Researcher: A tyrosine sits among the leucines of the helical site on our target, the STAS domain-containing protein from Azospira. We start from a 90-residue minibinder.

Target sequence: MEMKTHSADGVMHLALQGEFTIYDAGIKDELLALCAGPRVEIDLSQVNEIDSVGVQLLLLVLRQAQMQQRSLRLVALHPAVNTMFELYDLHQTFGLDNNGELPS

Starting design: MRRYRLSERIRRALEIALRLLEEVEKADDSEETRKKAKALKNGVLAIIFVAQMLQNGDNPEDAEWLFEFIFERMRKKFGFPEEFDEVFRQ

Modelled complex:
């Protein structure tokens, strides 16, 4: 799994690419550090496989952001990610509608 | 005082999940069986991640929150066997 970042207009844009699974458990501290800014958007449109470890990593990012009163948004979900979110009823947890999109 | 600590709950859940996974692998190839296998695999992975957090000295409150959050949702969605109820019983 690869992580690509860029900052624009005070927003950290993080794009994840590939498989986001137990084999990525070791990136936890790096992921949390990349997501430590006041406004973070994570693009998951290129994550073609995810397991519960990938979900738990995202939950830790969300928990950190909420505890520090920071903004985290998931801006796009690959169908594989959306299916996993349906499985665990996670759309509302991340502020998404049932189609995995940000409400207007 | 007879409460399960998180580390013991993790160990018991892993033992139960692995035994159930073996039974599911021997079952038929129905859609229901595949869903149960996927749920058990994800349950094992979730437990392994929580165990790794504890081994690495991560915040134990975060580890417990994740364990309960993910496992409770899996239990509700997939109807885990009663053996898993003991893991969450306090």
């Amino acid at each position: 799994m690869e992580m690509k970042t860029h900052s624009a207009d005070g927003v950290m844009h993080l794009a994840l690419q590939g498989e986001f699974t137990i084999y990525d458990a070791g990136i936890k501290d790096e992921l949390l550090a990349l997501c430590a800014g006041p406004r973070v958007e994570i693009d998951l449109s290129q994550v073609n496989e995810i397991d519960s470890v990938g979900v738990q990593l995202l939950l830790l990012v969300l928990r950190q952001a909420q505890m520090q009163q920071r903004s985290l948004r998931l801006v796009a979900l690959h169908p594989a990610v959306n299916t996993m979110f349906e499985l665990y009823d996670l759309h509302q947890t991340f502020g998404l509608d049932n189609n995995g999109e940000l409400p207007s | 005082m007879r409460r399960y600590r998180l580390s013991e709950r993790i160990r018991r859940a892993l033992e139960i999940a692995l035994r159930l996974l073996e039974e599911v692998e021997k079952a038929d190839d129905s859609e229901e069986t595949r869903k149960k296998a996927k749920a058990l695999k994800n349950g094992v992975l979730a437990i392994i991640f929580v165990a790794q957090m504890l081994q690495n000295g991560d915040n134990p409150e975060d580890a417990e929150w994740l364990f309960e959050f993910i496992f409770e949702r899996m239990r509700k969605k997939f109807g885990f066997p009663e053996e898993f109820d003991e893991v969450f019983r306090q």

How do the two meet?

Modeller: These structures and binding changes all come from computation, and none is an experimental observation. The tyrosine is the target's Y88, and the binder's third helix rests against it and the nearby Q56, L59, L60 and L87. The binder's second helix reaches the target's S52 and a patch around A25 and V53. Salt bridges join binder D58 to target K28, and binder D62 to target R63. Each candidate mutates the parent, meaning the best design so far, and is compared with it.

Researcher: What happens with Q52M and W65F in the binder?

Modeller: The pair is predicted to be advantageous. Binder position 52, on the second helix, only grazes the target's A25 with either side chain. On the third helix, F65 lies against the target's L59 and R63 as the tryptophan did, and binder D62 gains contact with target L60. The smaller ring may let the helix settle more comfortably, but I can't divide the credit between the mutations. Both go into the parent.

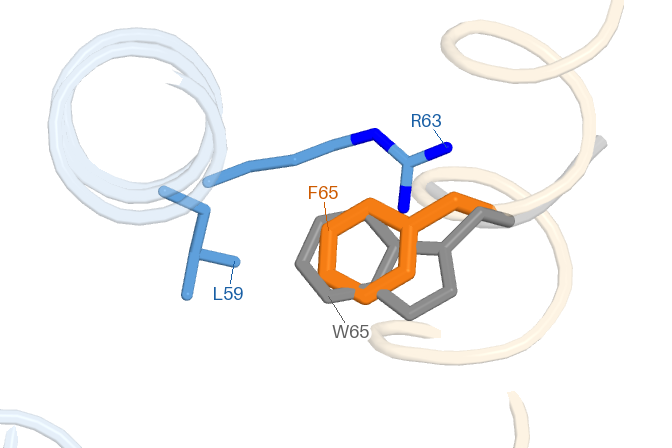
W65F beside the target's L59 and R63, with the old side chain gray, the new one orange and target residues blue. The close-ups each come from a single predicted structure, whose polar contacts are dashed; a bond that most other predictions lack is treated as absent in the text.

Researcher: And F69H with I70V, both on the third helix?

Modeller: That candidate is predicted to be damaging, so the parent stays. Binder F69 covers the target's L59, L90 and T93, whereas histidine holds no lasting contact there. V70 still reaches the target's Q56 and Y88, as isoleucine did. I suspect the smaller, more polar ring suits this leucine-rich patch poorly, though shortening position 70 could also contribute.

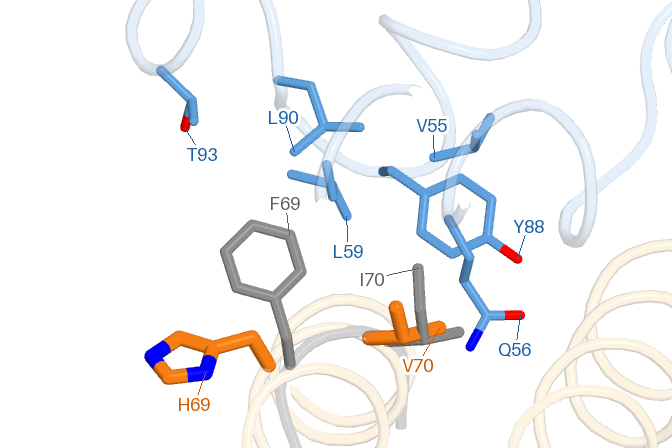
I70V and F69H with the target's V55, Q56, L59, Y88, L90 and T93.

Researcher: How about I48S and L66F?

Modeller: Together they are predicted to be severely damaging. Binder I48, on the second helix, only brushes the target's I22, and serine loses even that. On the third helix, L66 fits against the target's Q56, L59 and L60, while phenylalanine keeps the leucines but misses Q56. Binder F49 also slips off target A25. A rigid ring may fit badly where leucine sat, or serine may weaken the helix. Neither mutation is kept.

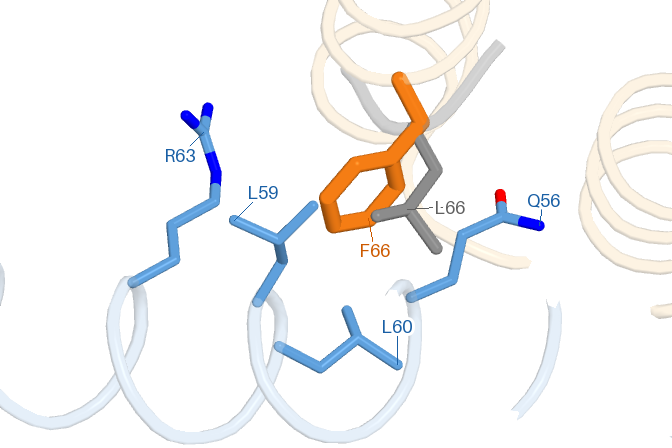
L66F with the target's Q56, L59, L60 and R63.

Researcher: What does F78Y do on its own?

Modeller: It is predicted to be advantageous and joins the parent. F78, on the binder's third helix, has no persistent target contact in the design it comes from. Tyrosine rests on the target's L87 and hydrogen bonds to its backbone. Binder K38 also comes onto L87, R73 bonds to the backbone of target D89, and K77 leans on D89. The added hydroxyl plausibly anchors this end of the interface by finding a backbone partner.

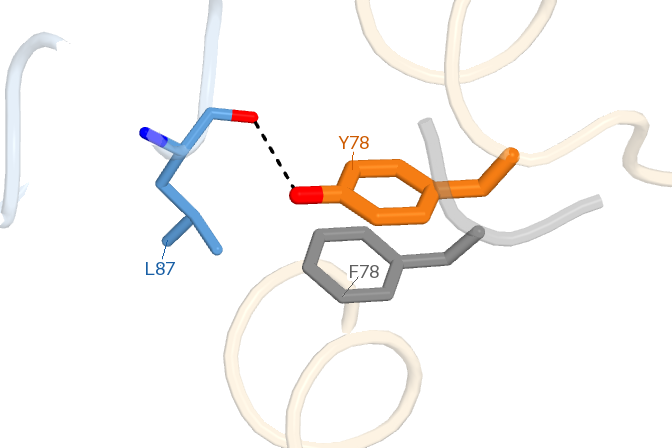
F78Y next to the target's L87.

Researcher: Suppose we add F49Y and E61D.

Modeller: They are predicted to be tolerated, with no real change, so the parent stands. Binder F49 projects from the second helix onto the target's A25, V53, Q56 and L57. Tyrosine keeps that seat apart from L57. Position 61, on the third helix, merely skims the target's R63 with either acidic side chain.

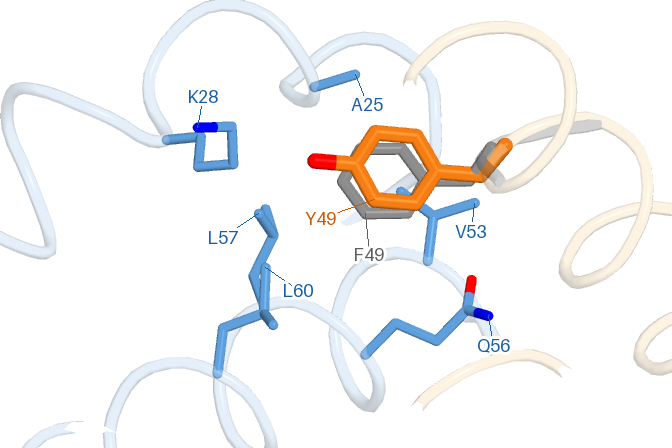
F49Y among the target's A25, K28, V53, Q56, L57 and L60.

Researcher: N42D hardly alters the shape of that side chain. How does it fare?

Modeller: It is predicted to be damaging, and is dropped. N42, on the binder's second helix, hydrogen bonds to the backbone of target S52 and nestles against S52, M84 and Y88. With aspartate, only the bond from the binder's own backbone to S52 survives. Binder A39 also lets go of target L87 and Y88, and F69 leaves T93. Asparagine's amide can donate a hydrogen bond and a carboxylate cannot, which probably explains the loss, along with the cost of putting a charge in a partly nonpolar spot.

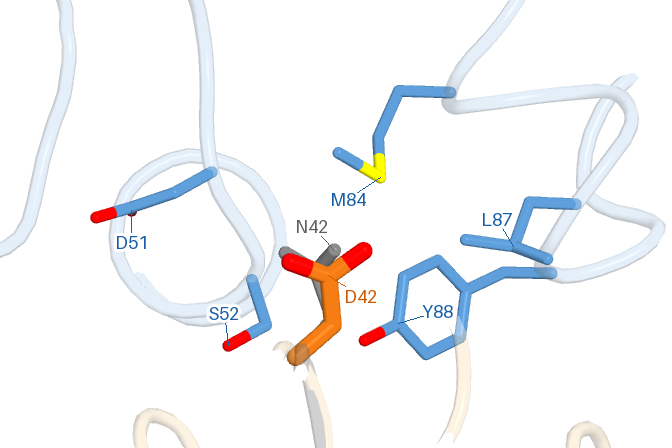
N42D with the target's D51, S52, M84, L87 and Y88.

Researcher: What about reversing a charge with E68R?

Modeller: The reversal is predicted to be tolerated, without a gain that would replace the parent. Position 68 is on the binder's third helix, but neither side chain engages the target consistently, so its charge seems to matter little.

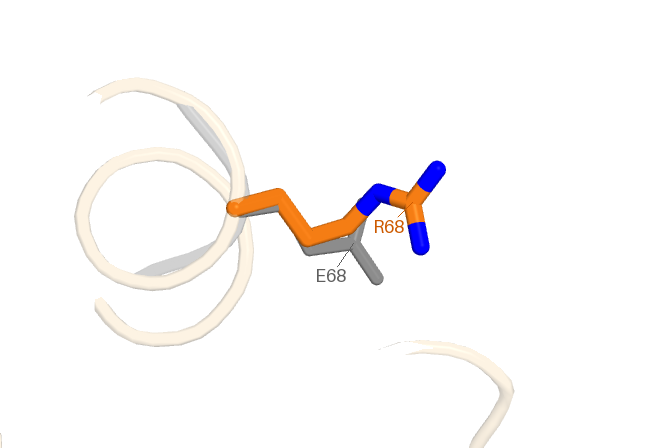
E68R, with no target residue near enough to be drawn.

Researcher: And F49Y by itself?

Modeller: Alone, it is predicted to be neutral, and the parent keeps phenylalanine. The tyrosine again touches the target's A25, V53 and Q56 but not L57. Elsewhere, binder L45 gains target V53, F65 gains L59, and D58 is no longer close to the like-charged D29, while I70 loses Q56 and Y88. Those shifts may roughly cancel.

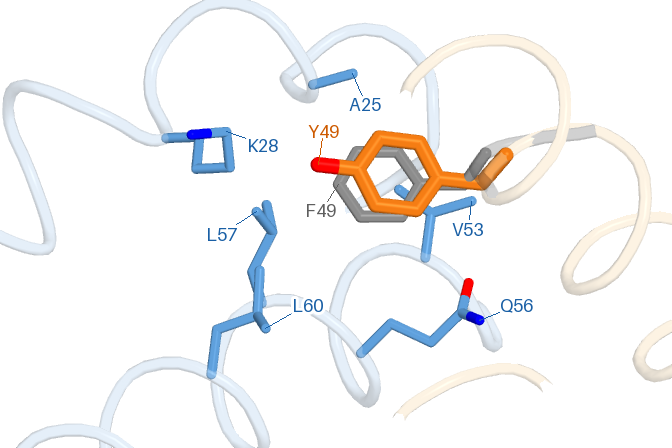
F49Y with the target's A25, K28, V53, Q56, L57 and L60 around it.

Researcher: What if we restore two starting residues, with F65W and Y78F?

Modeller: Going back is predicted to be damaging, so F65 and Y78 remain. Binder F78 still touches the target's L87 but has no hydroxyl to bond with its backbone. Binder K38 loses L87, A39 loses its backbone bond to Y88, and D62 loses L60. Meanwhile W65 reaches target L59 as well as R63, and F49 gains L60, evidently without making up the difference. This fits the earlier benefit of F78Y, although the tryptophan may share the blame.

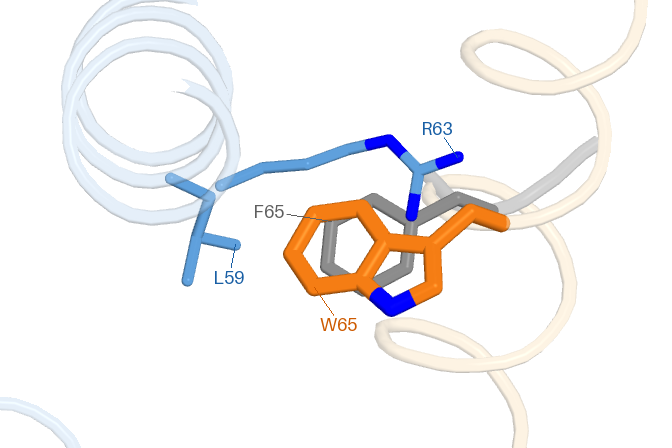
F65W beside the target's L59 and R63.

Researcher: How do A46Y and R73K work out?

Modeller: This combination is predicted to be damaging and isn't carried forward. On the third helix, lysine preserves what R73 does, lying on the target's Y88 and hydrogen bonding to T93 and the D89 backbone. On the second helix, binder A46 bonds through its backbone to target S52 and Q56. Tyrosine adds packing on S52, Q56 and L59 but gives up the bond to S52. Binder N42 loses its bond to the S52 backbone and its packing on S52 and M84, though it picks up L87. My inference is that the large ring displaces N42, but neither mutation is isolated.

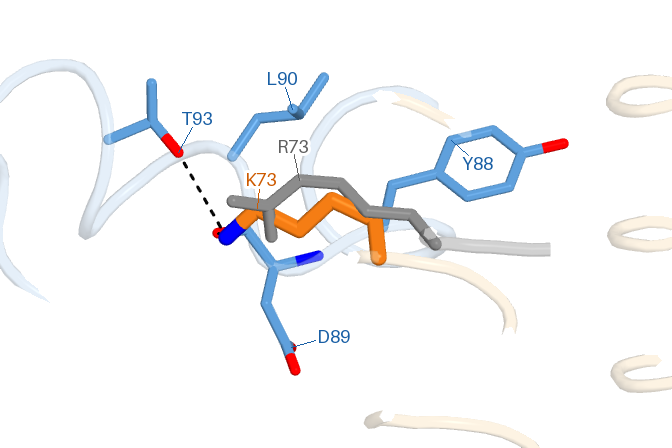
R73K with the target's Y88, D89, L90 and T93.

Researcher: What comes of F65H and I70K?

Modeller: They are predicted to be severely damaging, and the parent is unchanged. In the parent, binder F65 rests on the target's R63, and I70 sits against Q56 and Y88. The candidate has no reliable modelled placement on the target, so I can't describe new contacts. Burying a lysine where isoleucine sat would probably be costly, and histidine may be a poor substitute at 65 too.

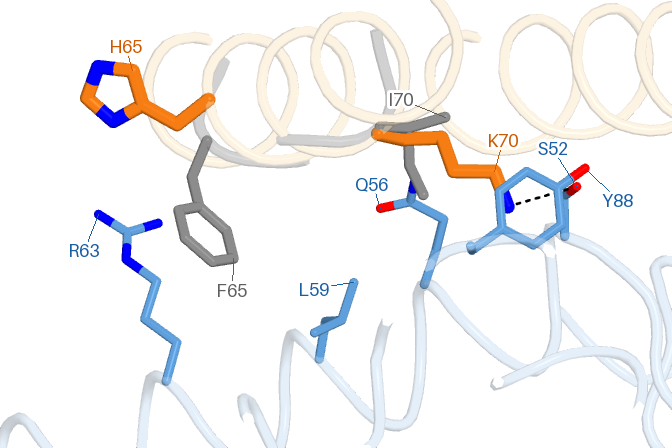
I70K and F65H with the target's S52, Q56, L59, R63 and Y88.

Researcher: And I47A paired with F49Y?

Modeller: That pair is predicted to be advantageous, and becomes the parent. Position 47, on the binder's second helix, stays out of regular contact with the target as either residue. Y49 now keeps target L57 along with A25, V53 and Q56, matching the phenylalanine. Since F49Y alone was neutral, the gain seems to need I47A, by itself or in combination. The contacts don't explain it, though alanine might change how the binder's own helices pack.

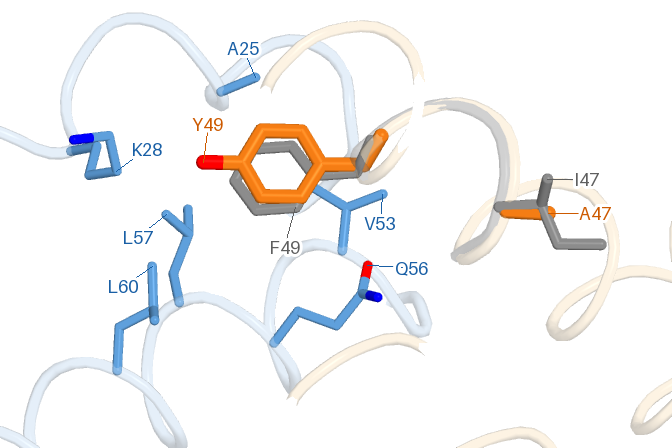
F49Y and I47A with the target's A25, K28, V53, Q56, L57 and L60.

Researcher: Does E61D alone change anything on this parent?

Modeller: It is predicted to be tolerated but brings no benefit, so E61 stays. Both side chains make only glancing contact with the target's R63, and shortening the acid seems to give up little.

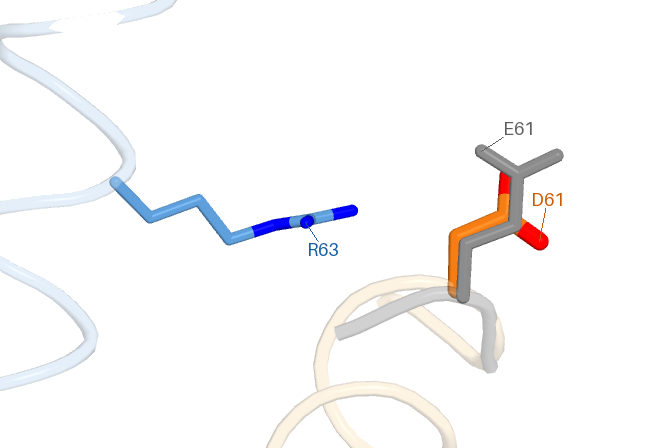
E61D near the target's R63.

Researcher: What about R73H?

Modeller: Histidine there is predicted to be damaging, so we keep arginine. Binder R73 lies along the target's Y88 and hydrogen bonds to T93 and to the backbones of Y88 and D89. H73 retains the packing but none of those bonds. Binder Y49 also loses target L57, while L45 gains V53. Lysine did reach D89 and T93 earlier, which suggests that a long, positively charged donor is needed to span the gap.

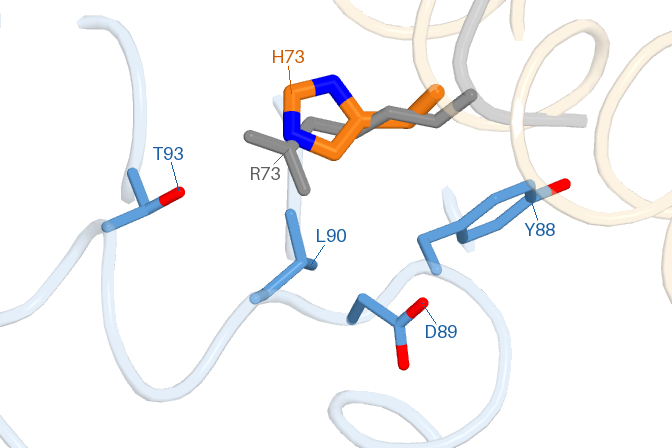
R73H with the target's Y88, D89, L90 and T93.

Researcher: How does A46Y fare alongside I70D?

Modeller: The result is predicted to be severely damaging, and both are discarded. The parent's A46 bonds through its backbone to target S52 and Q56, and its I70 touches Q56 and Y88, but this candidate can't be placed on the target with any certainty. An earlier candidate with A46Y still had a definite arrangement, so I suspect the aspartate. Both charges tried at 70 accompany this kind of failure, though each came with another mutation.

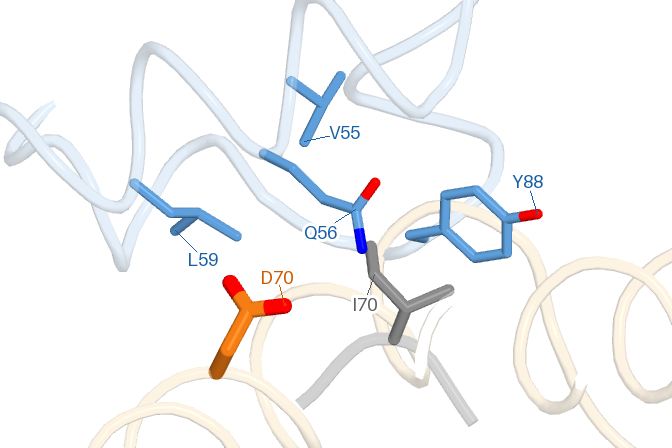
I70D, with the variant laid onto the earlier design's pose, beside the target's V55, Q56, L59 and Y88.

Researcher: And M74F?

Modeller: That single mutation is predicted to be severely damaging and is not kept. On the third helix, both methionine and phenylalanine touch the target's Y88. With the ring present, however, binder A39 and G43 lose their backbone hydrogen bonds to Y88, and N42 no longer rests on it. Flexible methionine probably leaves Y88 room to meet the second helix, while the stiffer ring pushes it out of place.

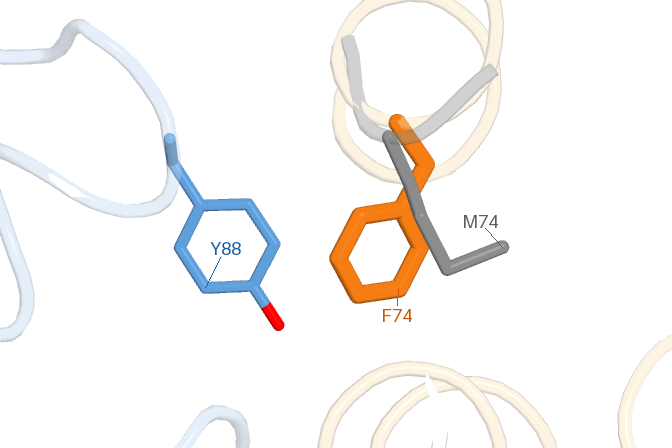
M74F against the target's Y88.

Researcher: Which design comes out best overall?

Modeller: The one carrying I47A, F49Y, Q52M, W65F and F78Y. It is predicted to bind far better than the starting design, and its interface is modelled with confidence.

Final design: MRRYRLSERIRRALEIALRLLEEVEKADDSEETRKKAKALKNGVLAAIYVAMMLQNGDNPEDAEFLFEFIFERMRKKYGFPEEFDEVFRQ

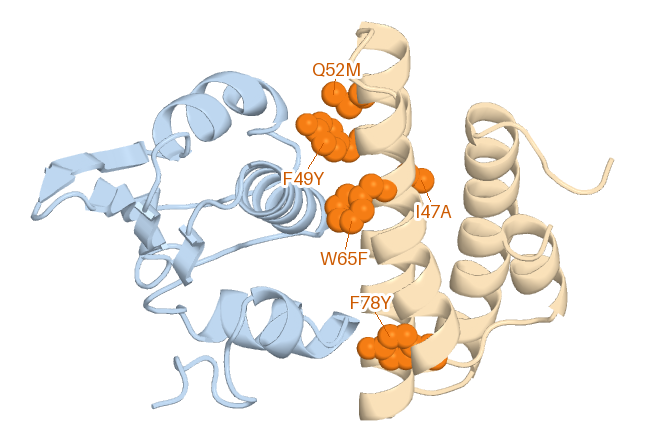
The final complex, with the target pale blue, the binder pale orange and side chains that differ from the start as orange spheres.

Researcher: So what does this target want from a binder?

Modeller: The predictions favor a close fit around the target's Y88, with backbone bonds from binder A39 and G43, a flexible methionine at 74 and a nonpolar isoleucine at 70. They favor hydrogen bond donors facing the target's backbone: asparagine at 42 for S52, tyrosine at 78 for L87, and arginine at 73 for Y88 and D89. Leucine at 66 and phenylalanine at 69 cover the target's leucines, and phenylalanine at 65 rests on R63. Either phenylalanine or tyrosine suits 49, with tyrosine doing best alongside alanine at 47. Positions 61 and 68 accept the substitutions tried.

They disfavor aspartate at 42, histidine at 73 and phenylalanine at 74. On the weaker evidence of paired mutations, they also argue against charge at 70, histidine at 65 or 69, serine at 48, and bulky rings at 46 or 66.